Scientist: The target is the DUF1127 domain-containing protein from Kaistia soli DSM 19436: MRQADYSDPFAGIKALPRLPKLTPISNARMGGAAGLVKFMARTMIEQRSLKGDCTETDLRMAGFTRAEIDTHGMEARQVAMRAVREAA

The starting nanobody, numbered sequentially like the target, is: EVQLVESGGGLVQAGGSLRLSCAASGFTISTYFLYWYRQAPGKEREWVAAITLSGSTSYADSVKGRFTISRDNSKNTVYLQMNSLKPEDTAVYYCNVERLLRTGSFETYWGQGTQVTVSS

Predicted starting complex, target first:
């Protein structure tokens, strides 16, 4: 009879692996395509919060190469837009 | 309420195969990045495989060509097919899911892990 803990953010978590703390671009590249999409989308959200948009220059300044942006930018934008639309 | 449960681990001879499953409940995996990580005793955990929301897959160099990540939305489950297993694949395998939030933070959940042991 233990159920309240199951909805707890820590429910089901036992011994979590620890990940190294890295710069954002290093983190992005550790996960291959998924990492690049994930952190690029986060950068888009951050830039939108700071100044209302995110440009290719903003992504280049964050450390993404043009090739990475060309390859992953569309999916990253979709991820960022989905995140913004979700209520909770 | 949110739960990830790995299964399918066990003892296998080198060259063998195993299929790991990670069943999610309390949320739909379609909105999450899905990952497998592993950690051998005394070593740092390492990323193994990932699949994006659109289905793009990627793998660590040490497992390319041998491991395949996939998802089954009808069962809300992510899989890791492990072929041509080697003793160095021995580890606890964890599934991990992440969703990017509108704040720029990540909502992250981990499973409890399943042991894979590959005997030489």
């Amino acid at each position: 009879m233990r159920q309240a803990d199951y909805s707890d953010p820590f429910a089901g978590i036992k011994a979590l692996p620890r990940l190294p703390k890295l710069t954002p671009i290093s983190n992005a590249r550790m996960g291959g395509a998924a990492g690049l999409v994930k952190f690029m989308a986060r950068t888009m959200i951050e830039q939108r919060s700071l100044k209302g948009d995110c440009t290719e220059t903003d992504l280049r300044m964050a450390g993404f190469t043009r090739a990475e942006i060309d390859t992953h930018g569309m999916e990253a934008r979709q991820v960022a837009m989905r995140a913004v639309r979700e209520a909770a | 309420e949110v739960q990830l449960v790995e299964s399918g681990g066990g003892l296998v001879q080198a060259g063998g195969s195993l299929r790991l499953s990670c069943a999610a409940s309390g949320f739909t995996i379609s909105t999450y990045f899905l990952y497998w990580y592993r950690q051998a005793p005394g070593k740092e955990r390492e990323w193994v495989a990932a699949i994006t929301l659109s289905g793009s897959t990627s793998y660590a160099d040490s497992v390319k060509g041998r491991f395949t990540i996939s998802r089954d939305n009808s069962k809300n489950t992510v899989y890791l097919q492990m072929n041509s297993l080697k003793p160095e694949d021995t580890a606890v395998y964890y599934c991990n899911v992440e969703r990017l939030l509108r704040t720029g933070s990540f909502e992250t959940y981990w499973g409890q892990g399943t042991q894979v042991t590959v005997s030489s």

Colleague: Every structure and outcome here is computed, with a predicted interface score, rather than an experiment, deciding each comparison.

Scientist: How does the nanobody fare with Phe33Tyr/Leu101Gly?

Colleague: It is inferior by the score, so the starting design remains the incumbent. Phe33 in CDR1 rests against the target's Val37, Lys38 and Val79, while Leu101 in CDR3 only grazes the target. The mutant has no reliable pose. A hydroxyl may suit that greasy patch poorly, or glycine may loosen CDR3.

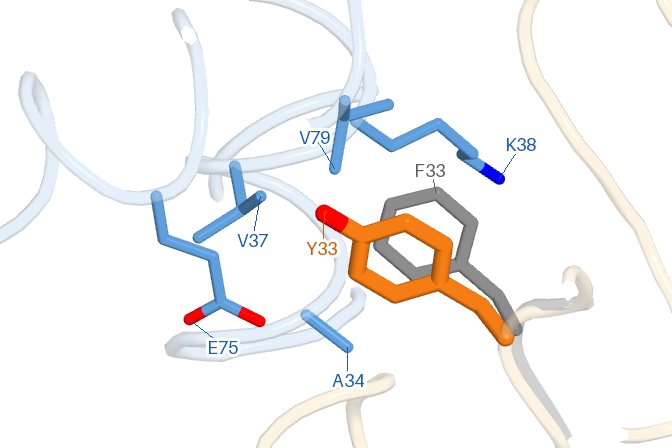
Phe33Tyr near target Val37, Lys38 and Val79, overlaid on the earlier pose, with the old side chain gray, the new orange and target residues blue. Dashes in these pictures mark polar contacts in a single prediction; the description keeps to bonds found in a majority of the models.

Scientist: What about Gly104Ile in CDR3?

Colleague: That mutant is inferior too. Gly104 brushes the target's Arg42 and Ile45, and with isoleucine the complex cannot be placed confidently. The loop may need glycine's small size or backbone freedom.

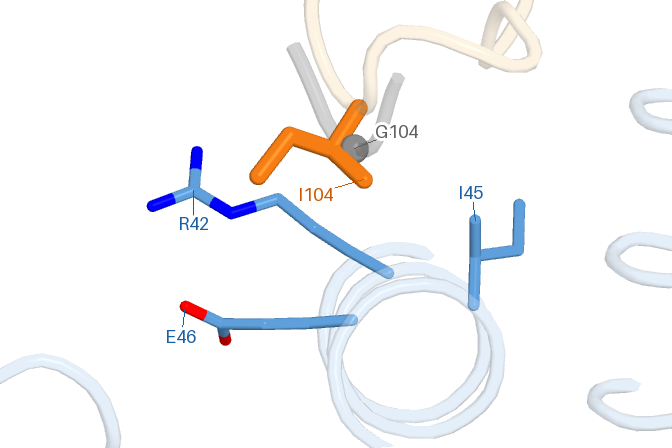
Gly104Ile beside target Arg42, Ile45 and Glu46.

Scientist: And Phe33Glu/Leu101Val?

Colleague: Inferior by the score, again without a dependable pose. Glutamate could in principle pair with the target's Lys38, but it also puts charge where the ring covered two valines. That may be costly, though Leu101Val could contribute.

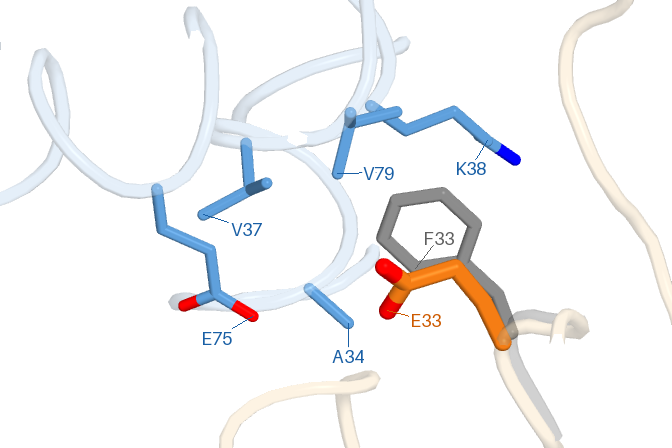
Phe33Glu overlaid on the earlier pose, near target Val37, Lys38 and Val79.

Scientist: What happens with Phe33Leu/Thr52Tyr?

Colleague: It comes out about level, and the incumbent stays. Leu33 keeps only the contact with target Val79. In CDR2, Tyr52 lies against target Val37 and Glu75 but lacks threonine's hydrogen bond to Glu75. The pose shifts, and the binder's Tyr35 loses its hydrogen bond to target Lys38. New packing may offset those losses.

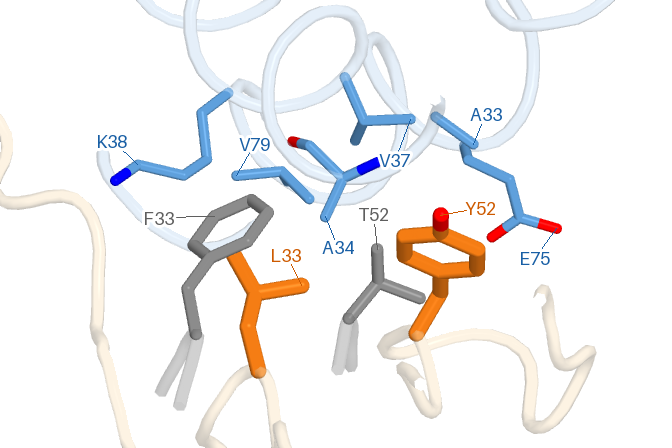
Thr52Tyr and Phe33Leu among target Val37, Lys38, Glu75 and Val79.

Scientist: How about Leu53Met/Leu100Met?

Colleague: The score is essentially unchanged, so neither is kept. In CDR3, Met100 touches the same target residues as leucine: Ala41, Arg42, Ile45, Val79 and Ala83. A flexible hydrophobic chain seems an adequate substitute. In CDR2, Met53 trades packing on target Arg82 for Val79 and a backbone hydrogen bond to Glu75.

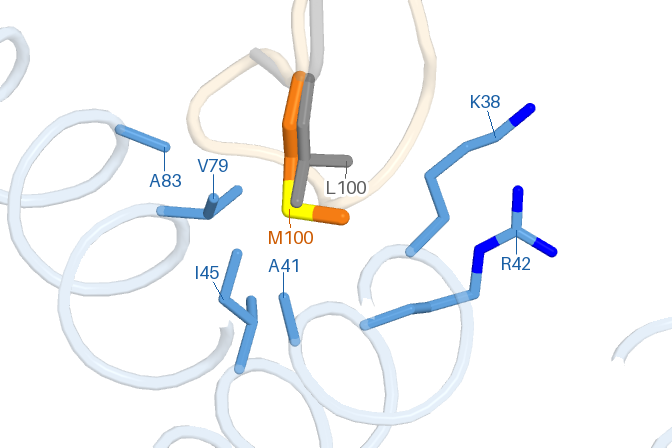
Leu100Met near target Ala41, Ile45, Val79 and Ala83, with the old binder overlaid on the new pose.

Scientist: And Phe33Tyr/Phe106Ile?

Colleague: By the score it is inferior. It replaces two contacting rings, including Phe106 in CDR3, which lies against target Lys38, Phe39 and Arg42, and no convincing pose emerges. Both mutants carrying Tyr33 fare poorly, which casts suspicion on the hydroxyl without isolating it.

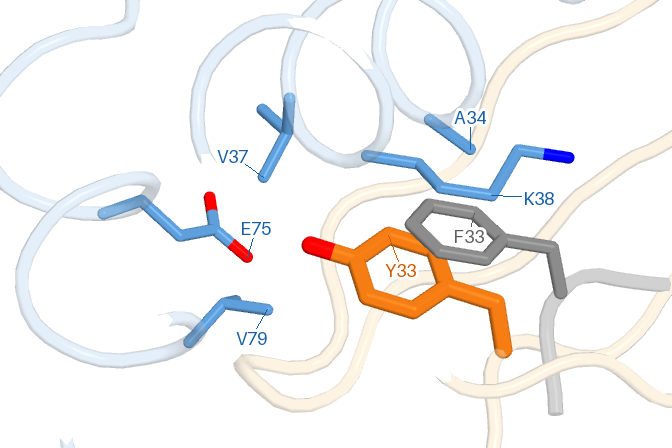
Phe33Tyr beside target Val37, Lys38 and Val79.

Scientist: What does Leu53Pro do alone?

Colleague: It is superior by the score and becomes the incumbent. Leucine packed against the target's Arg82, whereas proline merely skims Glu75, so the contacts don't explain the gain. Proline restricts the backbone and may hold CDR2 in a useful shape.

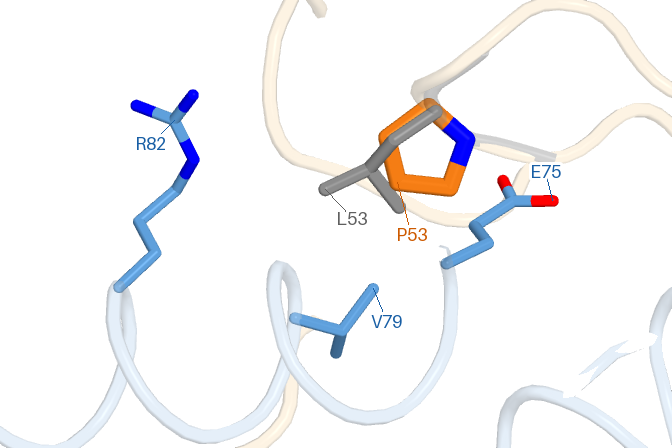
Leu53Pro near target Glu75, Val79 and Arg82.

Scientist: With Pro53 in place, how does Gly104Asp do?

Colleague: This mutant is inferior. Asp104 presses against the target's Ile45, with no salt bridge to nearby Arg42, and the binder's Ser56 loses its hydrogen bond to target Glu75. Both a hydrophobic and an acidic replacement fall short, suggesting that glycine itself matters.

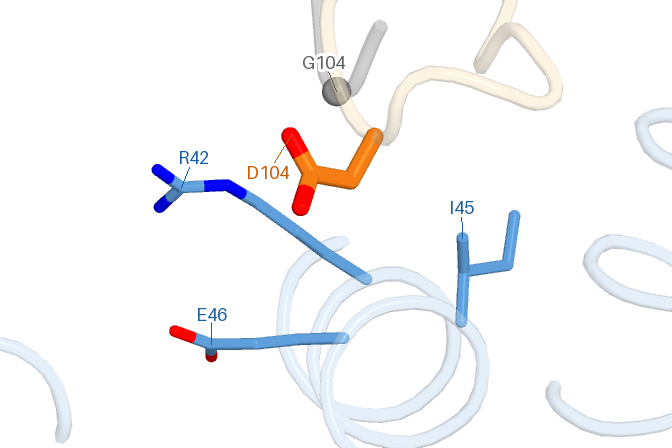
Gly104Asp beside target Arg42, Ile45 and Glu46.

Scientist: What about Pro53Leu/Ser54Gly?

Colleague: It is far inferior by the score and has no trustworthy pose. It undoes the proline and removes the Ser54 hydroxyl that hydrogen-bonds to target Glu75. Leu53 was compatible with the starting pose, so I suspect losing that hydroxyl, or loosening the loop, adds to the damage.

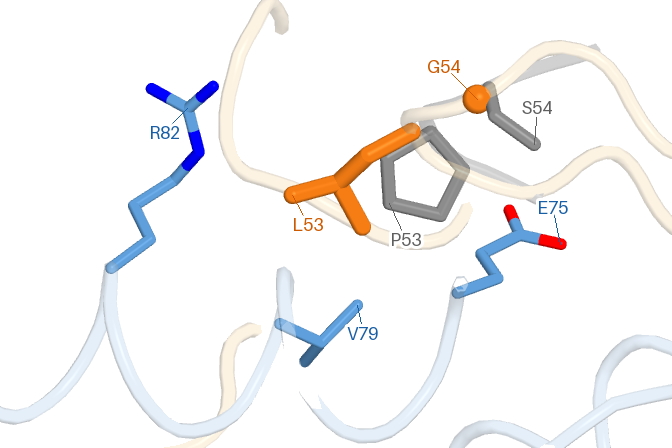
Pro53Leu and Ser54Gly near target Glu75, Val79 and Arg82.

Scientist: And Glu107Asp in CDR3?

Colleague: The score is about even, and Glu107 stays. Glutamate only glances off the target's Tyr6, and the shorter aspartate makes no lasting contact. Although the pose shifts, this position appears peripheral.

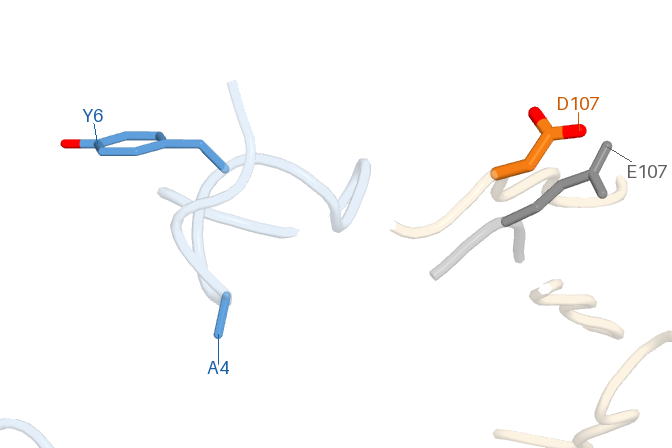
Glu107Asp with target Ala4 and Tyr6.

Scientist: How does Ser54Thr/Ser56Thr compare?

Colleague: It is superior, and both threonines join the incumbent. These CDR2 residues keep the serines' hydrogen bonds to target Glu75. Nearby, the binder's Thr52 gains packing on target Val37, and its Ser58 gains a hydrogen bond to the backbone of target Ala34. Branching may steady the loop while preserving the hydroxyls, though neither substitution can be credited alone.

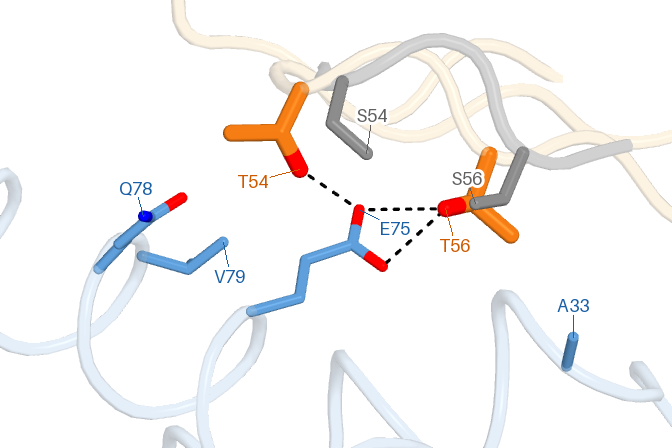
Ser54Thr and Ser56Thr near target Ala33, Glu75 and Gln78.

Scientist: What comes of Thr52Ile/Leu100Pro?

Colleague: A far inferior score. Ile52 retains threonine's packing but cannot hydrogen-bond to target Glu75. Pro100 touches target Val79 and Ala83, giving up leucine's reach to Ala41, Arg42 and Ile45. The binder's Tyr35 also loses its bond to target Lys38. Either substitution could be responsible, as each strips a central contact.

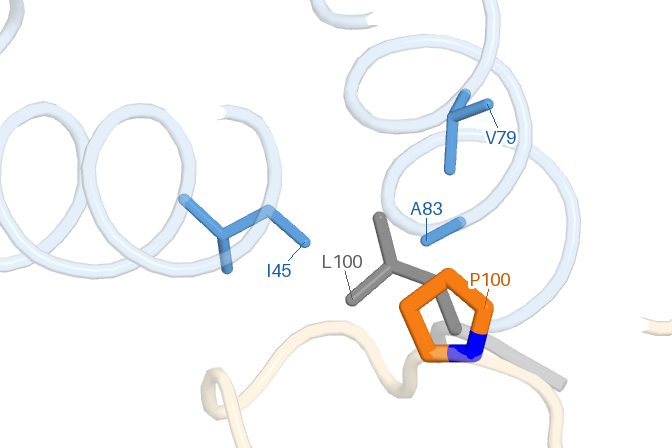
Leu100Pro near target Ile45, Val79 and Ala83, with the old binder overlaid on the new pose.

Scientist: And Phe106Asp?

Colleague: That one is superior by the score and is carried forward. The ring lay against the target's Lys38 and Arg42, and aspartate forms salt bridges with both. Complementing their positive charges seems more valuable than covering them, even though the binder's Tyr35 loses its hydrogen bond to Lys38.

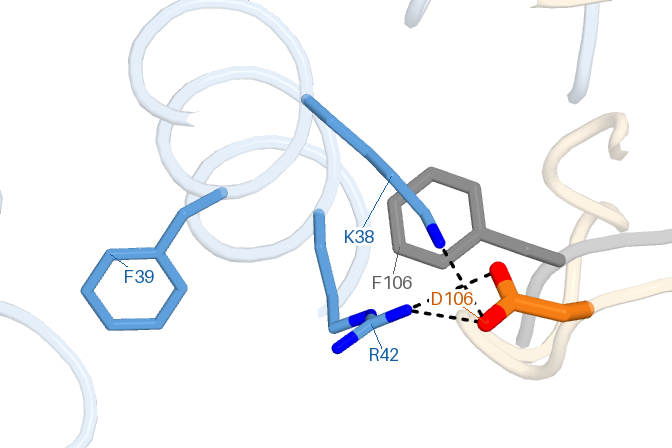
Phe106Asp beside target Lys38, Phe39 and Arg42.

Scientist: What about Ile29Leu/Arg102Tyr?

Colleague: The pair is superior and makes the new incumbent. Residue 29 in CDR1 has no persistent target contact either way. In CDR3, Arg102 packed only on target Ala87, while tyrosine's broad ring also covers Ser49 and Val84. That is the likelier cause, though it is not isolated. The pose shifts, and the binder's Asp106 gives up its bridge to target Lys38 while keeping Arg42.

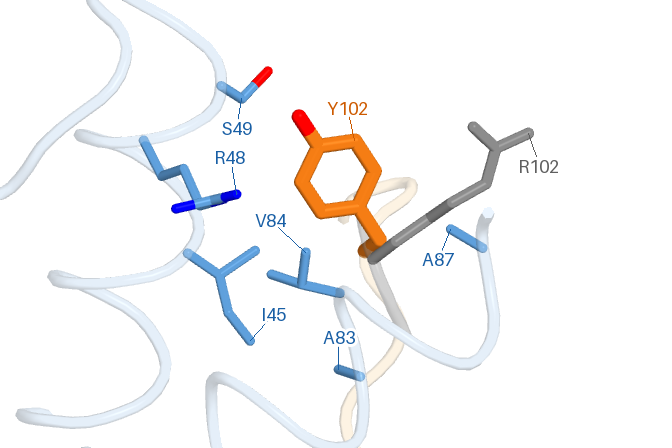
Arg102Tyr near target Ser49, Val84 and Ala87.

Scientist: How does Leu100Phe/Leu101Phe fare?

Colleague: It is far inferior by the score. In the incumbent, Leu100 nestles against target Lys38, Ala41 and Ile45, and the backbones of Leu100 and Leu101 hydrogen-bond to target Arg82 and Arg42, respectively. The mutant yields no credible pose, perhaps because two rings crowd this closely fitted stretch.

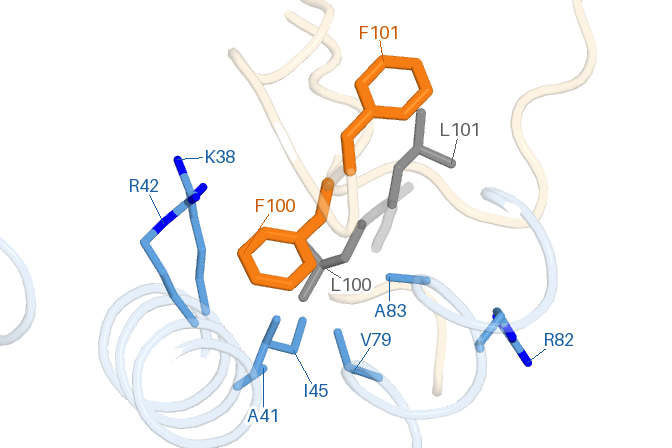
Leu100Phe and Leu101Phe among target Ala41, Arg42, Ile45 and Arg82.

Scientist: And Glu98Tyr in CDR3?

Colleague: Also far inferior. Glu98 forms a salt bridge with the target's Lys38, whereas tyrosine only leans against it, and the pose shifts. With the binder's Asp106 no longer bridging to that lysine, Glu98 is probably its essential charge partner.

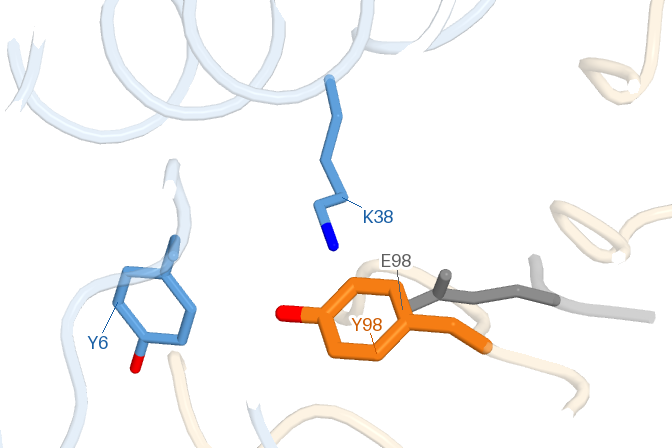
Glu98Tyr with target Tyr6 and Lys38.

Scientist: What happens with Ser58Ala/Tyr102Thr?

Colleague: The score marks it as inferior. Ala58 in CDR2 still touches target Gly32 but loses serine's hydrogen bonds to the backbone of Gly31 and Ala34. Thr102 keeps target Val84 and Ala87 and exchanges Ser49 for Ile45. The missing hydroxyl at 58 is a plausible cause, but the smaller residue at 102 may share the blame.

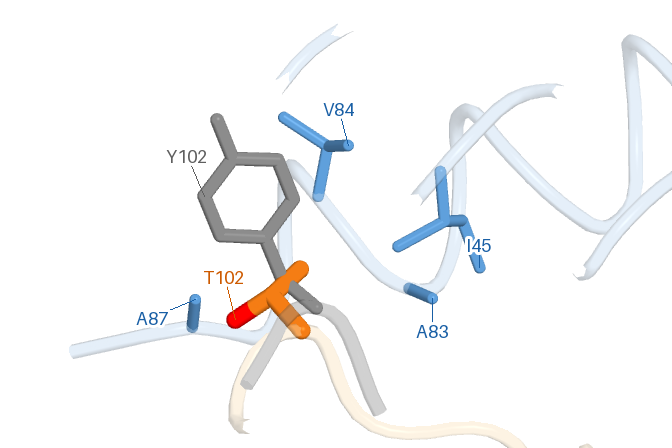
Tyr102Thr near target Ile45, Val84 and Ala87, with the old binder overlaid on the new pose.

Scientist: And Leu100Phe by itself?

Colleague: It is far inferior by the score. The ring keeps leucine's packing partners and adds target Arg42, Val79 and Ala83, yet the backbone hydrogen bond to Arg82 disappears. The pose shifts, and the binder's Pro53 and Thr56 lose packing on target Val79 and Ala33. A rigid ring seems to displace the binder where methionine could adapt, so touching more residues need not mean a better fit.

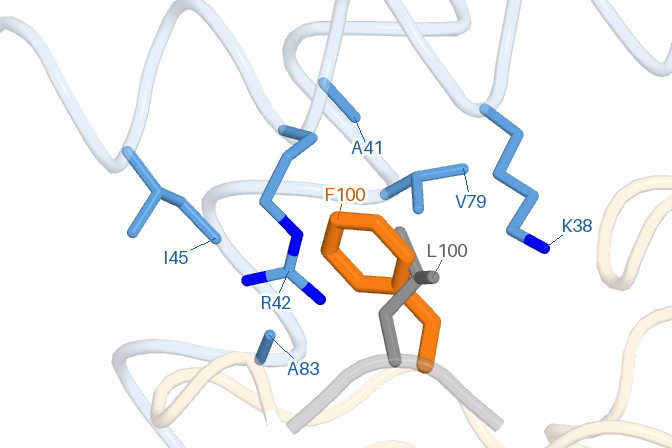
Leu100Phe among target Ala41, Ile45, Val79 and Ala83, with the old binder overlaid on the new pose.

Scientist: Which design is best overall?

Colleague: The incumbent carrying Ile29Leu/Leu53Pro/Ser54Thr/Ser56Thr/Arg102Tyr/Phe106Asp. It is far superior to the start by the score, with a confidently predicted interface, and its sequence is: EVQLVESGGGLVQAGGSLRLSCAASGFTLSTYFLYWYRQAPGKEREWVAAITPTGTTSYADSVKGRFTISRDNSKNTVYLQMNSLKPEDTAVYYCNVERLLYTGSDETYWGQGTQVTVSS

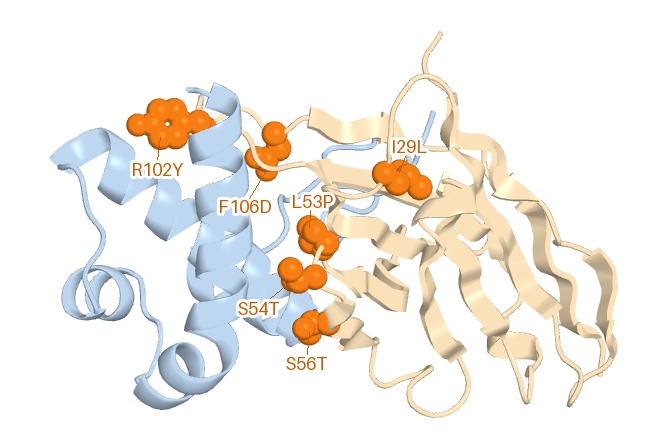
The whole final complex, with the target pale blue, the binder pale orange and side chains that differ from the start as orange spheres.

Scientist: So what does this target want from a binder?

Colleague: The predictions favor a hydrophobic center against its helices, surrounded by matched polar groups. In the binder, Phe33 covers target Val37 and Val79, Leu100 fits against Ala41 and Ile45, and Tyr102 extends over Val84 and Ala87. Acids at binder positions 98 and 106 meet the target's Lys38 and Arg42, while the binder's Arg99 pairs with target Glu86.

In CDR2, they favor proline at 53 and small hydroxyl side chains: threonines at 52, 54 and 56 for target Glu75, and serine at 58 for the target's backbone at Gly31 and Ala34.

The clearest things to avoid are phenylalanine at 100, trading the acid at 98 for tyrosine, and replacing Gly104. Polar residues at 33, proline at 100 and removal of the CDR2 hydroxyls also look unfavorable in the predictions, although that evidence comes only from paired substitutions.